Substitutions in a minibinder against a YdaS family protein

The binder covers a mostly helical surface of a YdaS family helix-turn-helix protein from Agrobacterium vitis. Hydrophobic side chains run through this surface, with charged residues and stretches of loop alongside. Every structure and binding outcome described here is a computational estimate, and none comes from experiment.

Target sequence: MVLKKPGTYPLSQGFRDAVEKCGSATALANRIGVTQQLLSLVSRGQQRISGELAIKISVETGVSLTALIPDRFEKPANREKTCVQKPPKRRA

Starting binder, 68 residues: MSKKAIIKILEKILPSLEKILKSLVRANPGAADDSNSAKSKILRSLLNIFIDTGQFRPYLEDELEDDQ

Predicted structure:
């Protein structure tokens, strides 16, 4: 799959802070036991940080979960205020 | 209970839930792995509760703006 549009998932400030504390995304990946490939995708905005990944980063770096995955704390109707049960096709 | 009071309570609960999640992962390093172990299931449940609690706060803030 060719993914050429950057910024689909804007990089969180918490993720930037966590990478800085470790020195690099590769160093962070090694410390928490995930692939560098996964963190590269996250860094490029191609993949969203999972809750499990966020907690691993948080434990290792001390960065809060709310800073790492702030999009998970957006209002449930933020994308479509009137309909949240069918994400792509349903509108109120 | 007013929506402002509920928001204040959520702000106190979220740091406590985050602390519990971090303590669980520190005590059980494998719990954060994507597995079917009992520890991983507990972590996922707590994480889901933490996220749902955090999502409730901005929802209430939006309702306060509408109520003004």
């Amino acid at each position: 799959m060719v993914l050429k549009k950057p910024g689909t998932y804007p990089l969180s400030q918490g993720f930037r802070d966590a990478v800085e504390k470790c020195g690099s995304a590769t160093a962070l990946a090694n410390r928490i036991g995930v692939t560098q490939q996964l963190l590269s995708l996250v860094s490029r905005g191609q993949q969203r940080i999972s809750g499990e990944l966020a907690i691993k980063i948080s434990v290792e770096t001390g960065v809060s979960l709310t800073a790492l995955i702030p999009d998970r704390f957006e209002k449930p109707a933020n994308r479509e205020k009137t309909c949240v049960q069918k994400p792509p096709k349903r509108r109120a | 209970m007013s929506k402002k009071a509920i928001i204040k309570i959520l702000e106190k609960i979220l740091p406590s839930l985050e602390k519990i999640l971090k303590s669980l992962v520190r005590a059980n390093p494998g719990a954060a792995d994507d597995s079917n172990s009992a520890k991983s299931k507990i972590l996922r449940s707590l994480l889901n509760i933490f996220i749902d609690t955090g999502q409730f706060r901005p929802y209430l803030e939006d309702e306060l703006e509408d109520d003004q």

On the binder's first helix, E18, L21, K22 and V25 cover target I55, S58, V59, S64 and L65. Binder loop residues A32 and D33 meet target K56. On the second helix, L47, F50 and I51 lie across target G51, E52, L65, I69, R72 and F73, and later residues extend to target K75. Each mutant is made from, and compared with, the parent sequence, meaning the best design up to that point. All substitutions are in the binder.

The first mutant changes K to H at position 22 and P to A at position 58. Predicted affinity rises. Histidine keeps the lysine's hydrogen bond to target S58 and its packing on S58 and V59, while alanine touches target E74 and K75 more lightly than proline does. The contacts offer no clear explanation, though removing a proline may steady the second helix. Both substitutions enter the parent sequence.

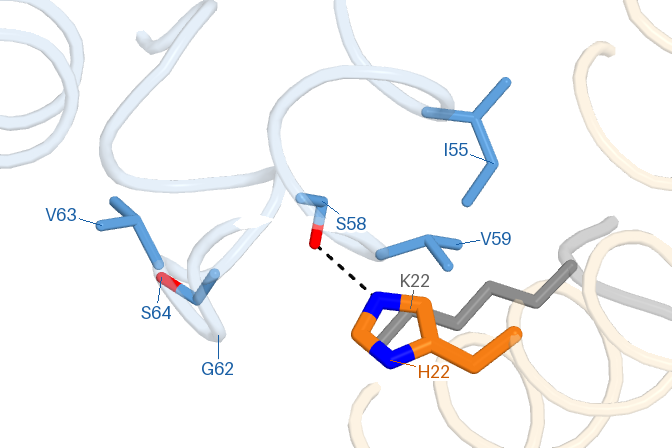
K to H at position 22 near target S58 and V59, with the old side chain gray, the new one orange and target residues blue. In every panel, a dashed line is a polar contact in that particular model; some don't hold up in repeat predictions, and the text doesn't count them.

The next combines E to Q at position 18, H to Y at 22, Q to H at 55 and D to L at 66. The modelled interface deteriorates sharply, and the binder cannot be placed reliably. In the parent, E18 and Q55 hydrogen-bond to the target backbone at L65 and R72, respectively, and H22 bonds to target S58. Disturbing these polar anchors together may be the cause.

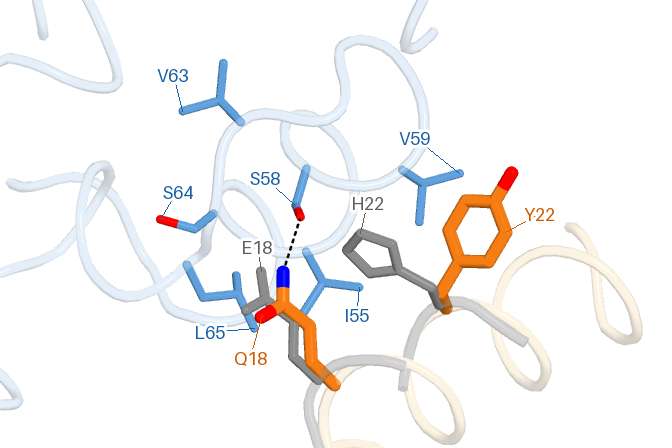
E to Q at position 18 and H to Y at 22, beside target S58, V59, S64 and L65.

With E to M at position 18, A to L at 32, R to Y at 44 and Q to L at 55, predicted affinity falls steeply. No dependable pose emerges. Methionine and leucine side chains cannot supply the parent's hydrogen bonds to the target backbone, and tyrosine lacks the charge that pairs binder R44 with target E52. Any of these losses could contribute.

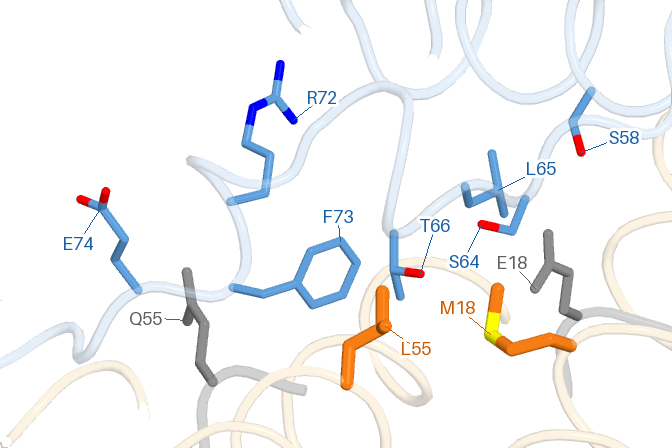
E to M at position 18 and Q to L at 55, overlaid on the parent pose near target L65, R72 and F73.

Another mutant carries E to D at position 18, R to N at 44, F to Y at 50 and D to I at 62. Its modelled interface deteriorates badly, leaving the pose uncertain. Aspartate may be too short to reach the backbone of target L65, and tyrosine brings a hydroxyl to a position facing the nonpolar target L65 and F73. The charges that pair with target E52 and K75 also disappear.

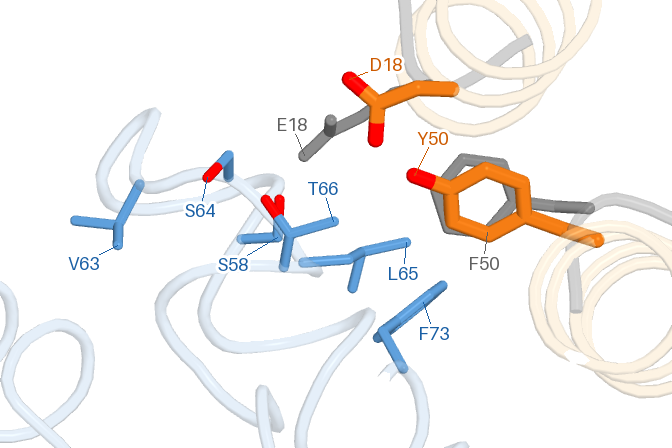
F to Y at position 50 and E to D at 18, with target S64, L65, T66 and F73.

Pairing E to Q at position 18 with A to D at position 32 lowers predicted affinity. The new contacts cannot be read with confidence. Aspartate might seem a good partner for target K56, on which the alanine rests, but any benefit fails to show when the charge beside target L65 is also removed.

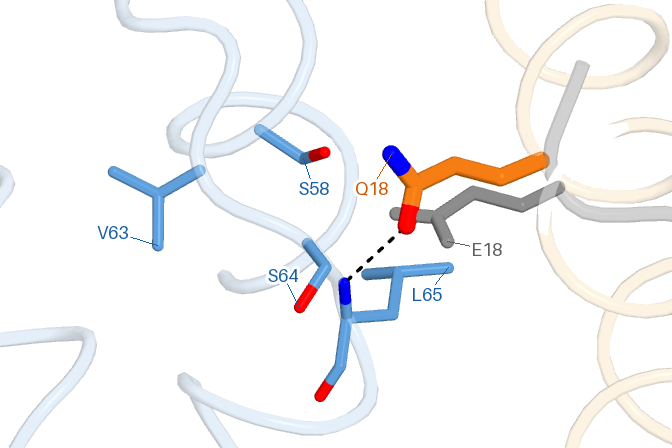
E to Q at position 18 beside target S58, S64 and L65.

Next come K to R at position 12, H to K at 22, L to F at 24 and D to E at 62. Predicted affinity is essentially unchanged, and the parent sequence stays. Positions 12 and 24 have no persistent contact with the target. Lysine reproduces the histidine's contacts with target S58 and V59, suggesting that either serves there, and glutamate still lies against target K75, although without the salt bridge.

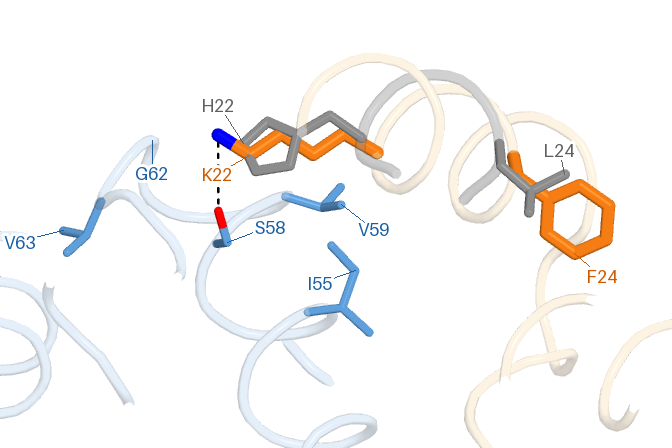
H to K at position 22 and L to F at 24, with target I55, S58 and V59.

When K to A at position 39 accompanies F to L at position 50, the modelled interface improves. Position 39 stays out of contact, and leucine packs on target L65 and F73 as phenylalanine does. Elsewhere, binder L21 gains contact with target L65, binder L43 with target I55 and binder I51 with target F73, while binder R26 leaves target V59. The smaller side chain may let the helices settle more snugly. Both substitutions are carried forward.

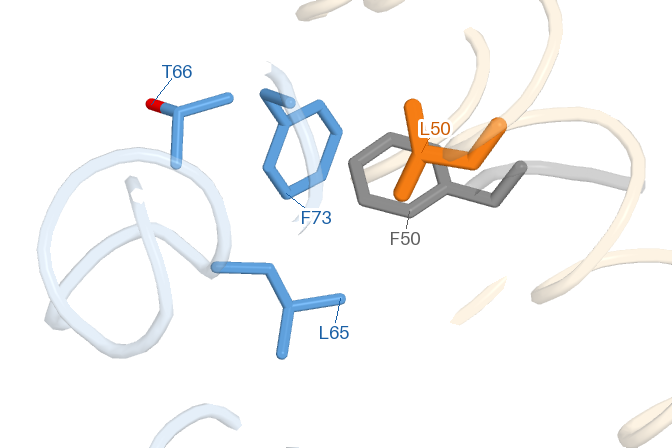
F to L at position 50 among target L65, T66 and F73.

The following mutant has E to L at position 18, V to N at 25, A to G at 32 and D to L at 62. Predicted affinity falls a long way, with no trustworthy pose. Leucine cannot form the hydrogen bonds that binder E18 makes to target S58 and L65. Asparagine puts a polar group where valine meets target V59, and glycine removes the methyl group resting on target K56. Their separate costs are unknown.

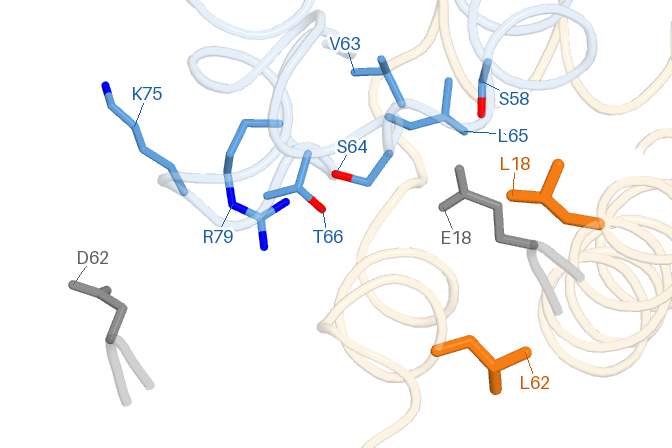
E to L at position 18 and D to L at 62, with target S58, L65 and K75.

E to Q at position 18, now with E to N at position 63, produces a large fall in predicted affinity. Glutamine keeps the packing on target S64 and L65 and the bond to the L65 backbone, but loses the bond to target S58. Since position 63 has no steady contact, position 18 is the likelier cause. Target L65 begins a helical stretch, where exposed backbone amides may prefer a carboxylate to a neutral amide.

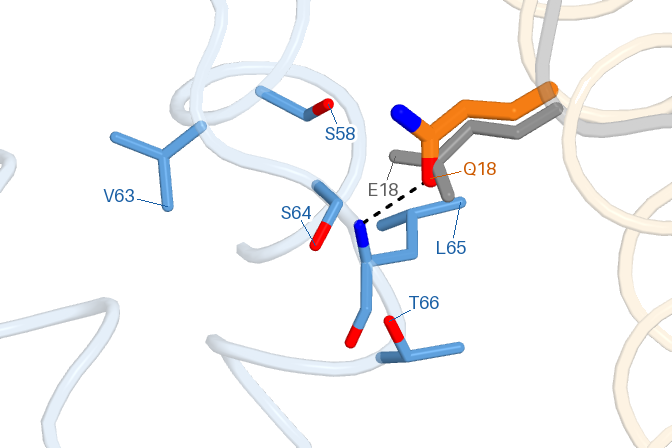
E to Q at position 18 with target S58, S64, L65 and T66.

Substituting K to R at position 4 and L to F at position 47 raises predicted affinity. Position 4 makes no lasting contact. At 47, the ring keeps the leucine's contacts with target G51 and I55 and extends to L65 and I69, probably filling this hydrophobic patch more completely. This mutant becomes the parent sequence.

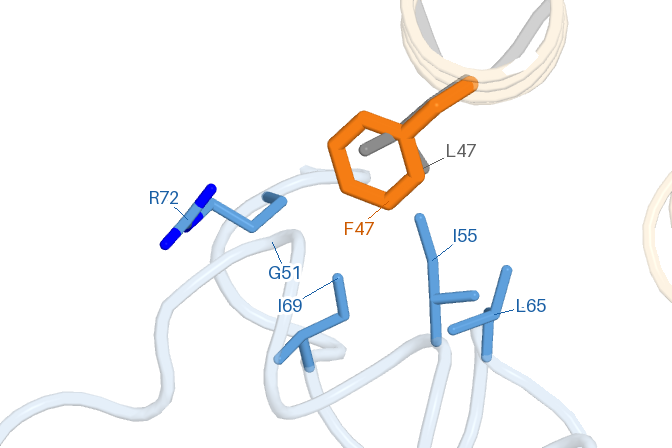
L to F at position 47 among target G51, I55, L65 and I69.

The next set is K to R at position 19, L to H at 24, F to D at 47 and I to S at 49. The modelled interface deteriorates severely, and no clear binding mode remains. Of the replaced residues, only F47 steadily touches the target, so exchanging its ring for a charge against hydrophobic side chains is the most plausible cause.

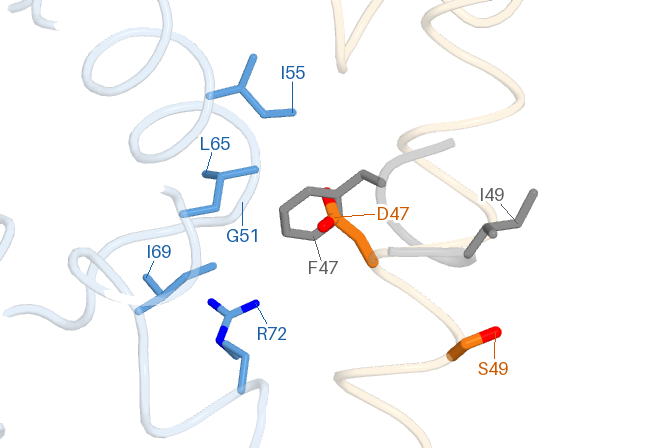
F to D at position 47 and I to S at 49, overlaid on the parent pose with target I55, L65 and I69.

For L to A at position 21, A to L at 32, I to T at 51 and A to I at 58, predicted affinity falls heavily. The binder's placement is unresolved. Alanine and threonine offer less hydrophobic surface to target I55 and F73, respectively, while the positions facing target K56 and K75 gain bulk. Lost packing and crowding are both possible.

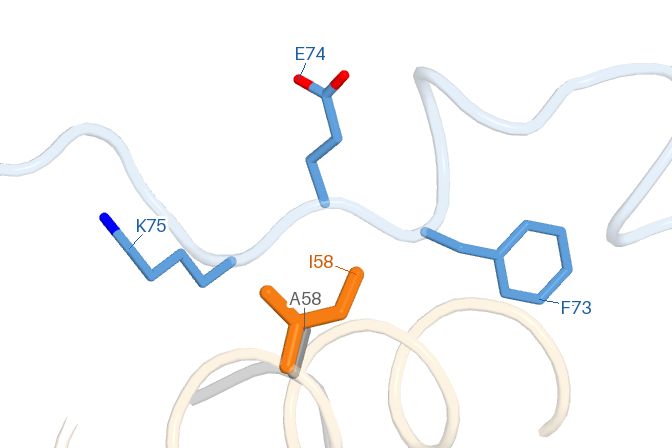
A to I at position 58, overlaid on the parent pose near target F73, E74 and K75.

E to A at position 61 with D to E at position 62 leaves predicted affinity about level. Position 61 has no regular partner, and binder E62 adds a salt bridge to the existing contact with target K75. An ion pair at the rim may be worth little because water competes for both charges. Neither substitution is kept.

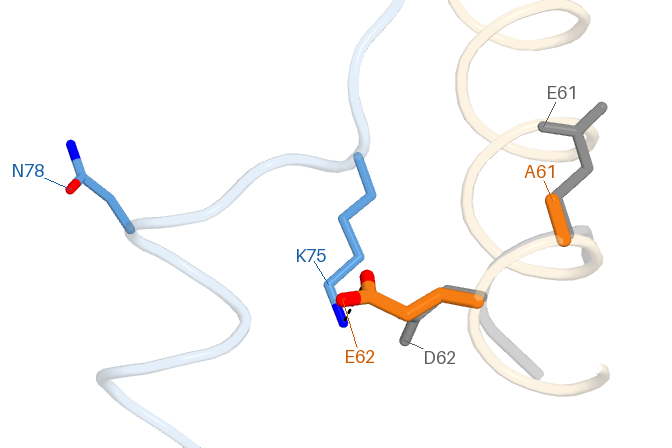
D to E at position 62 and E to A at 61, with target K75 and N78.

A further mutant takes D to I at position 33, L to F at 50, Q to G at 55 and Y to M at 59. Here the modelled interface deteriorates greatly. The salt bridge to target K56 and the hydrogen bond to the backbone of target R72 vanish, and binder L21, A32 and F47 lose their packing on target I55, K56 and L65, respectively. New contacts, from isoleucine to target G51, E52 and I55 and from methionine to target P76, apparently do not compensate.

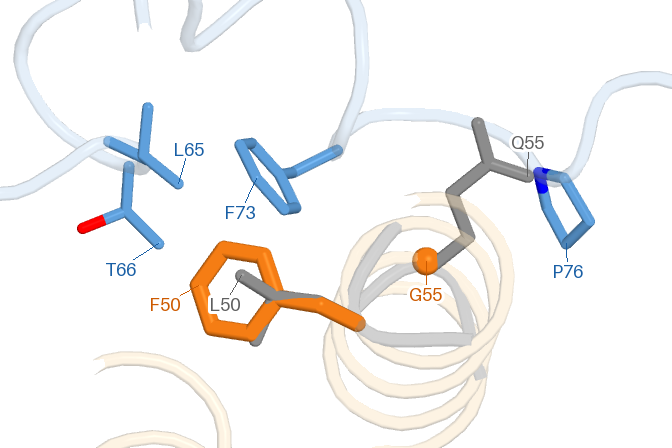
Q to G at position 55 and L to F at 50 near target L65, F73 and P76, with the parent overlaid on the mutant pose.

Combining F to L at position 47 with L to R at position 50 sends predicted affinity sharply down. Neither new residue reaches target L65, and contact between position 47 and target I69 is lost, as is that between binder A58 and target K75. The new arginine hydrogen-bonds to target T66 and binder R44 pairs with target E52, but these polar gains seem a poor trade for hydrophobic packing.

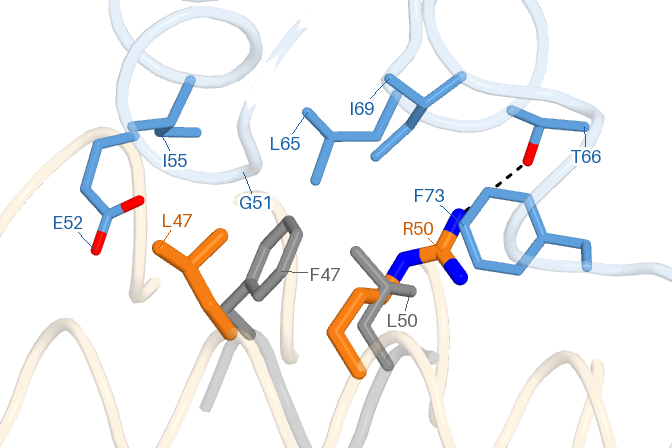
F to L at position 47 and L to R at 50, with target I55, L65, T66 and F73.

With A to G at position 32 and L to F at position 50, the modelled interface deteriorates markedly. Glycine only grazes target E52 and K56. Phenylalanine still meets target L65 and F73, but binder L21 comes off target I55, as in the other mutant that restores F50. The larger ring may shift the helices, although a looser loop could also contribute.

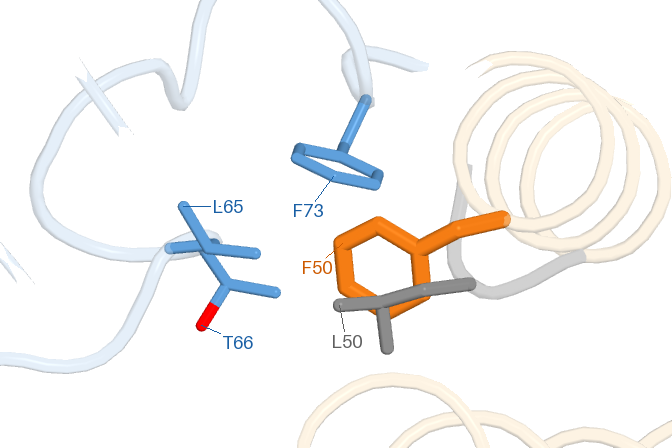
L to F at position 50 beside target L65, T66 and F73.

E to M at position 18 and F to M at position 47 together bring a steep fall in predicted affinity. There is no reliable pose to inspect. Methionine cannot replace the glutamate's bond to the backbone of target L65, and its flexible chain may cover target I55, L65 and I69 less well than a ring.

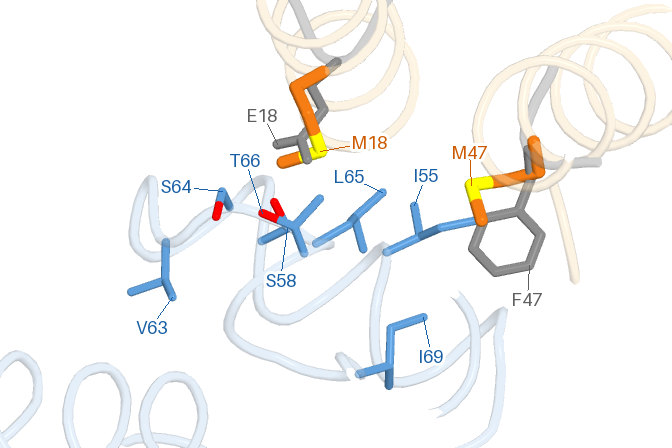
F to M at position 47 and E to M at 18, overlaid on the parent pose with target I55, S64, L65 and I69.

After D to G at position 33 and I to M at position 51, predicted affinity falls far below the parent's. Methionine retains the isoleucine's contacts with target R72 and F73, whereas glycine gives up the salt bridge to target K56. That loss is the more visible explanation, though both substitutions also add flexibility.

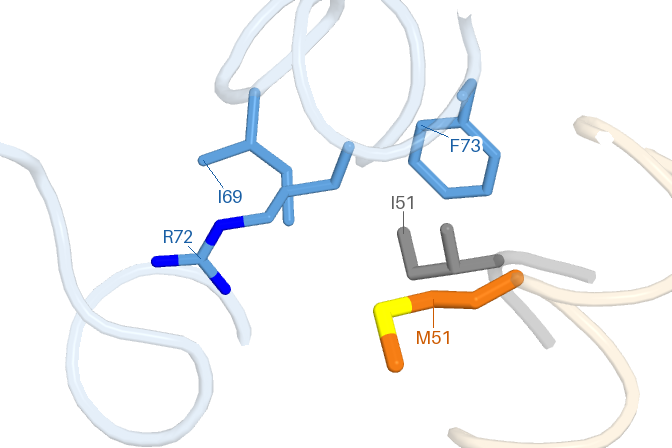
I to M at position 51 near target I69, R72 and F73.

Another mutant joins L to I at position 21, A to V at 32, S to G at 40 and I to S at 49. The modelled interface improves. Isoleucine stays on target I55, and valine reaches target E52 as well as K56, while positions 40 and 49 remain without steady contacts. The extra loop packing may help, but no substitution is isolated. All four are kept. The tolerance of serine at 49 also supports aspartate at 47 as the trouble in the earlier mutant containing both.

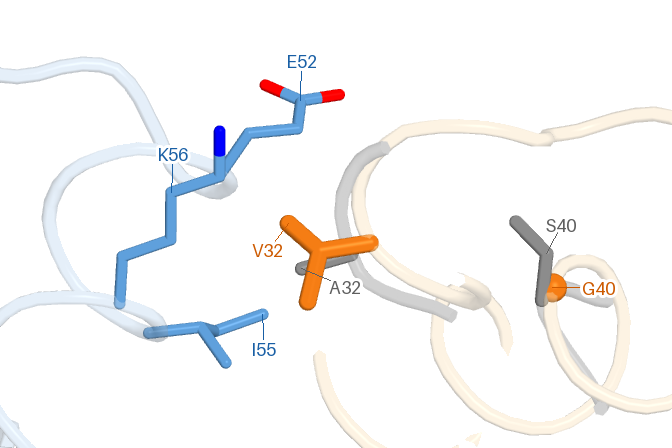
A to V at position 32 and S to G at 40, with target E52, I55 and K56.

This mutant is the best design overall, with a confidently modelled interface and predicted affinity far above that of the starting binder.

Final sequence: MSKRAIIKILEKILPSLEKIIHSLVRANPGAVDDSNSAAGKILRSLFNSLIDTGQFRAYLEDELEDDQ

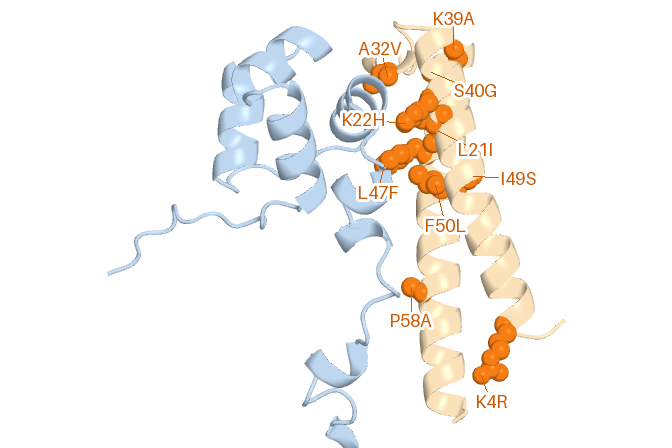
The final complex, with the target pale blue, the binder pale orange and side chains that differ from the start as orange spheres.

The predictions favor a hydrophobic center fitted to target I55, L65, I69 and F73. On the binder, this means phenylalanine at 47, leucine at 50, and branched aliphatic residues at 21, 43 and 51, with valine at 25 covering target V59. Around that center they favor glutamate at 18 for the backbone of target L65, aspartate at 33 for target K56, glutamine at 55 for the backbone of target R72, and histidine or lysine at 22 for target S58. Valine suits position 32, alanine suits 58, and either acidic residue serves at 62.

Because every mutant carries several substitutions, these preferences are inferences. The most consistent warning concerns binder E18, since predicted affinity falls in every mutant that replaces it, even with glutamine or aspartate. The predictions also argue against charge at 47 or 50, an aromatic ring at 50, and glycine at loop positions 32 or 33.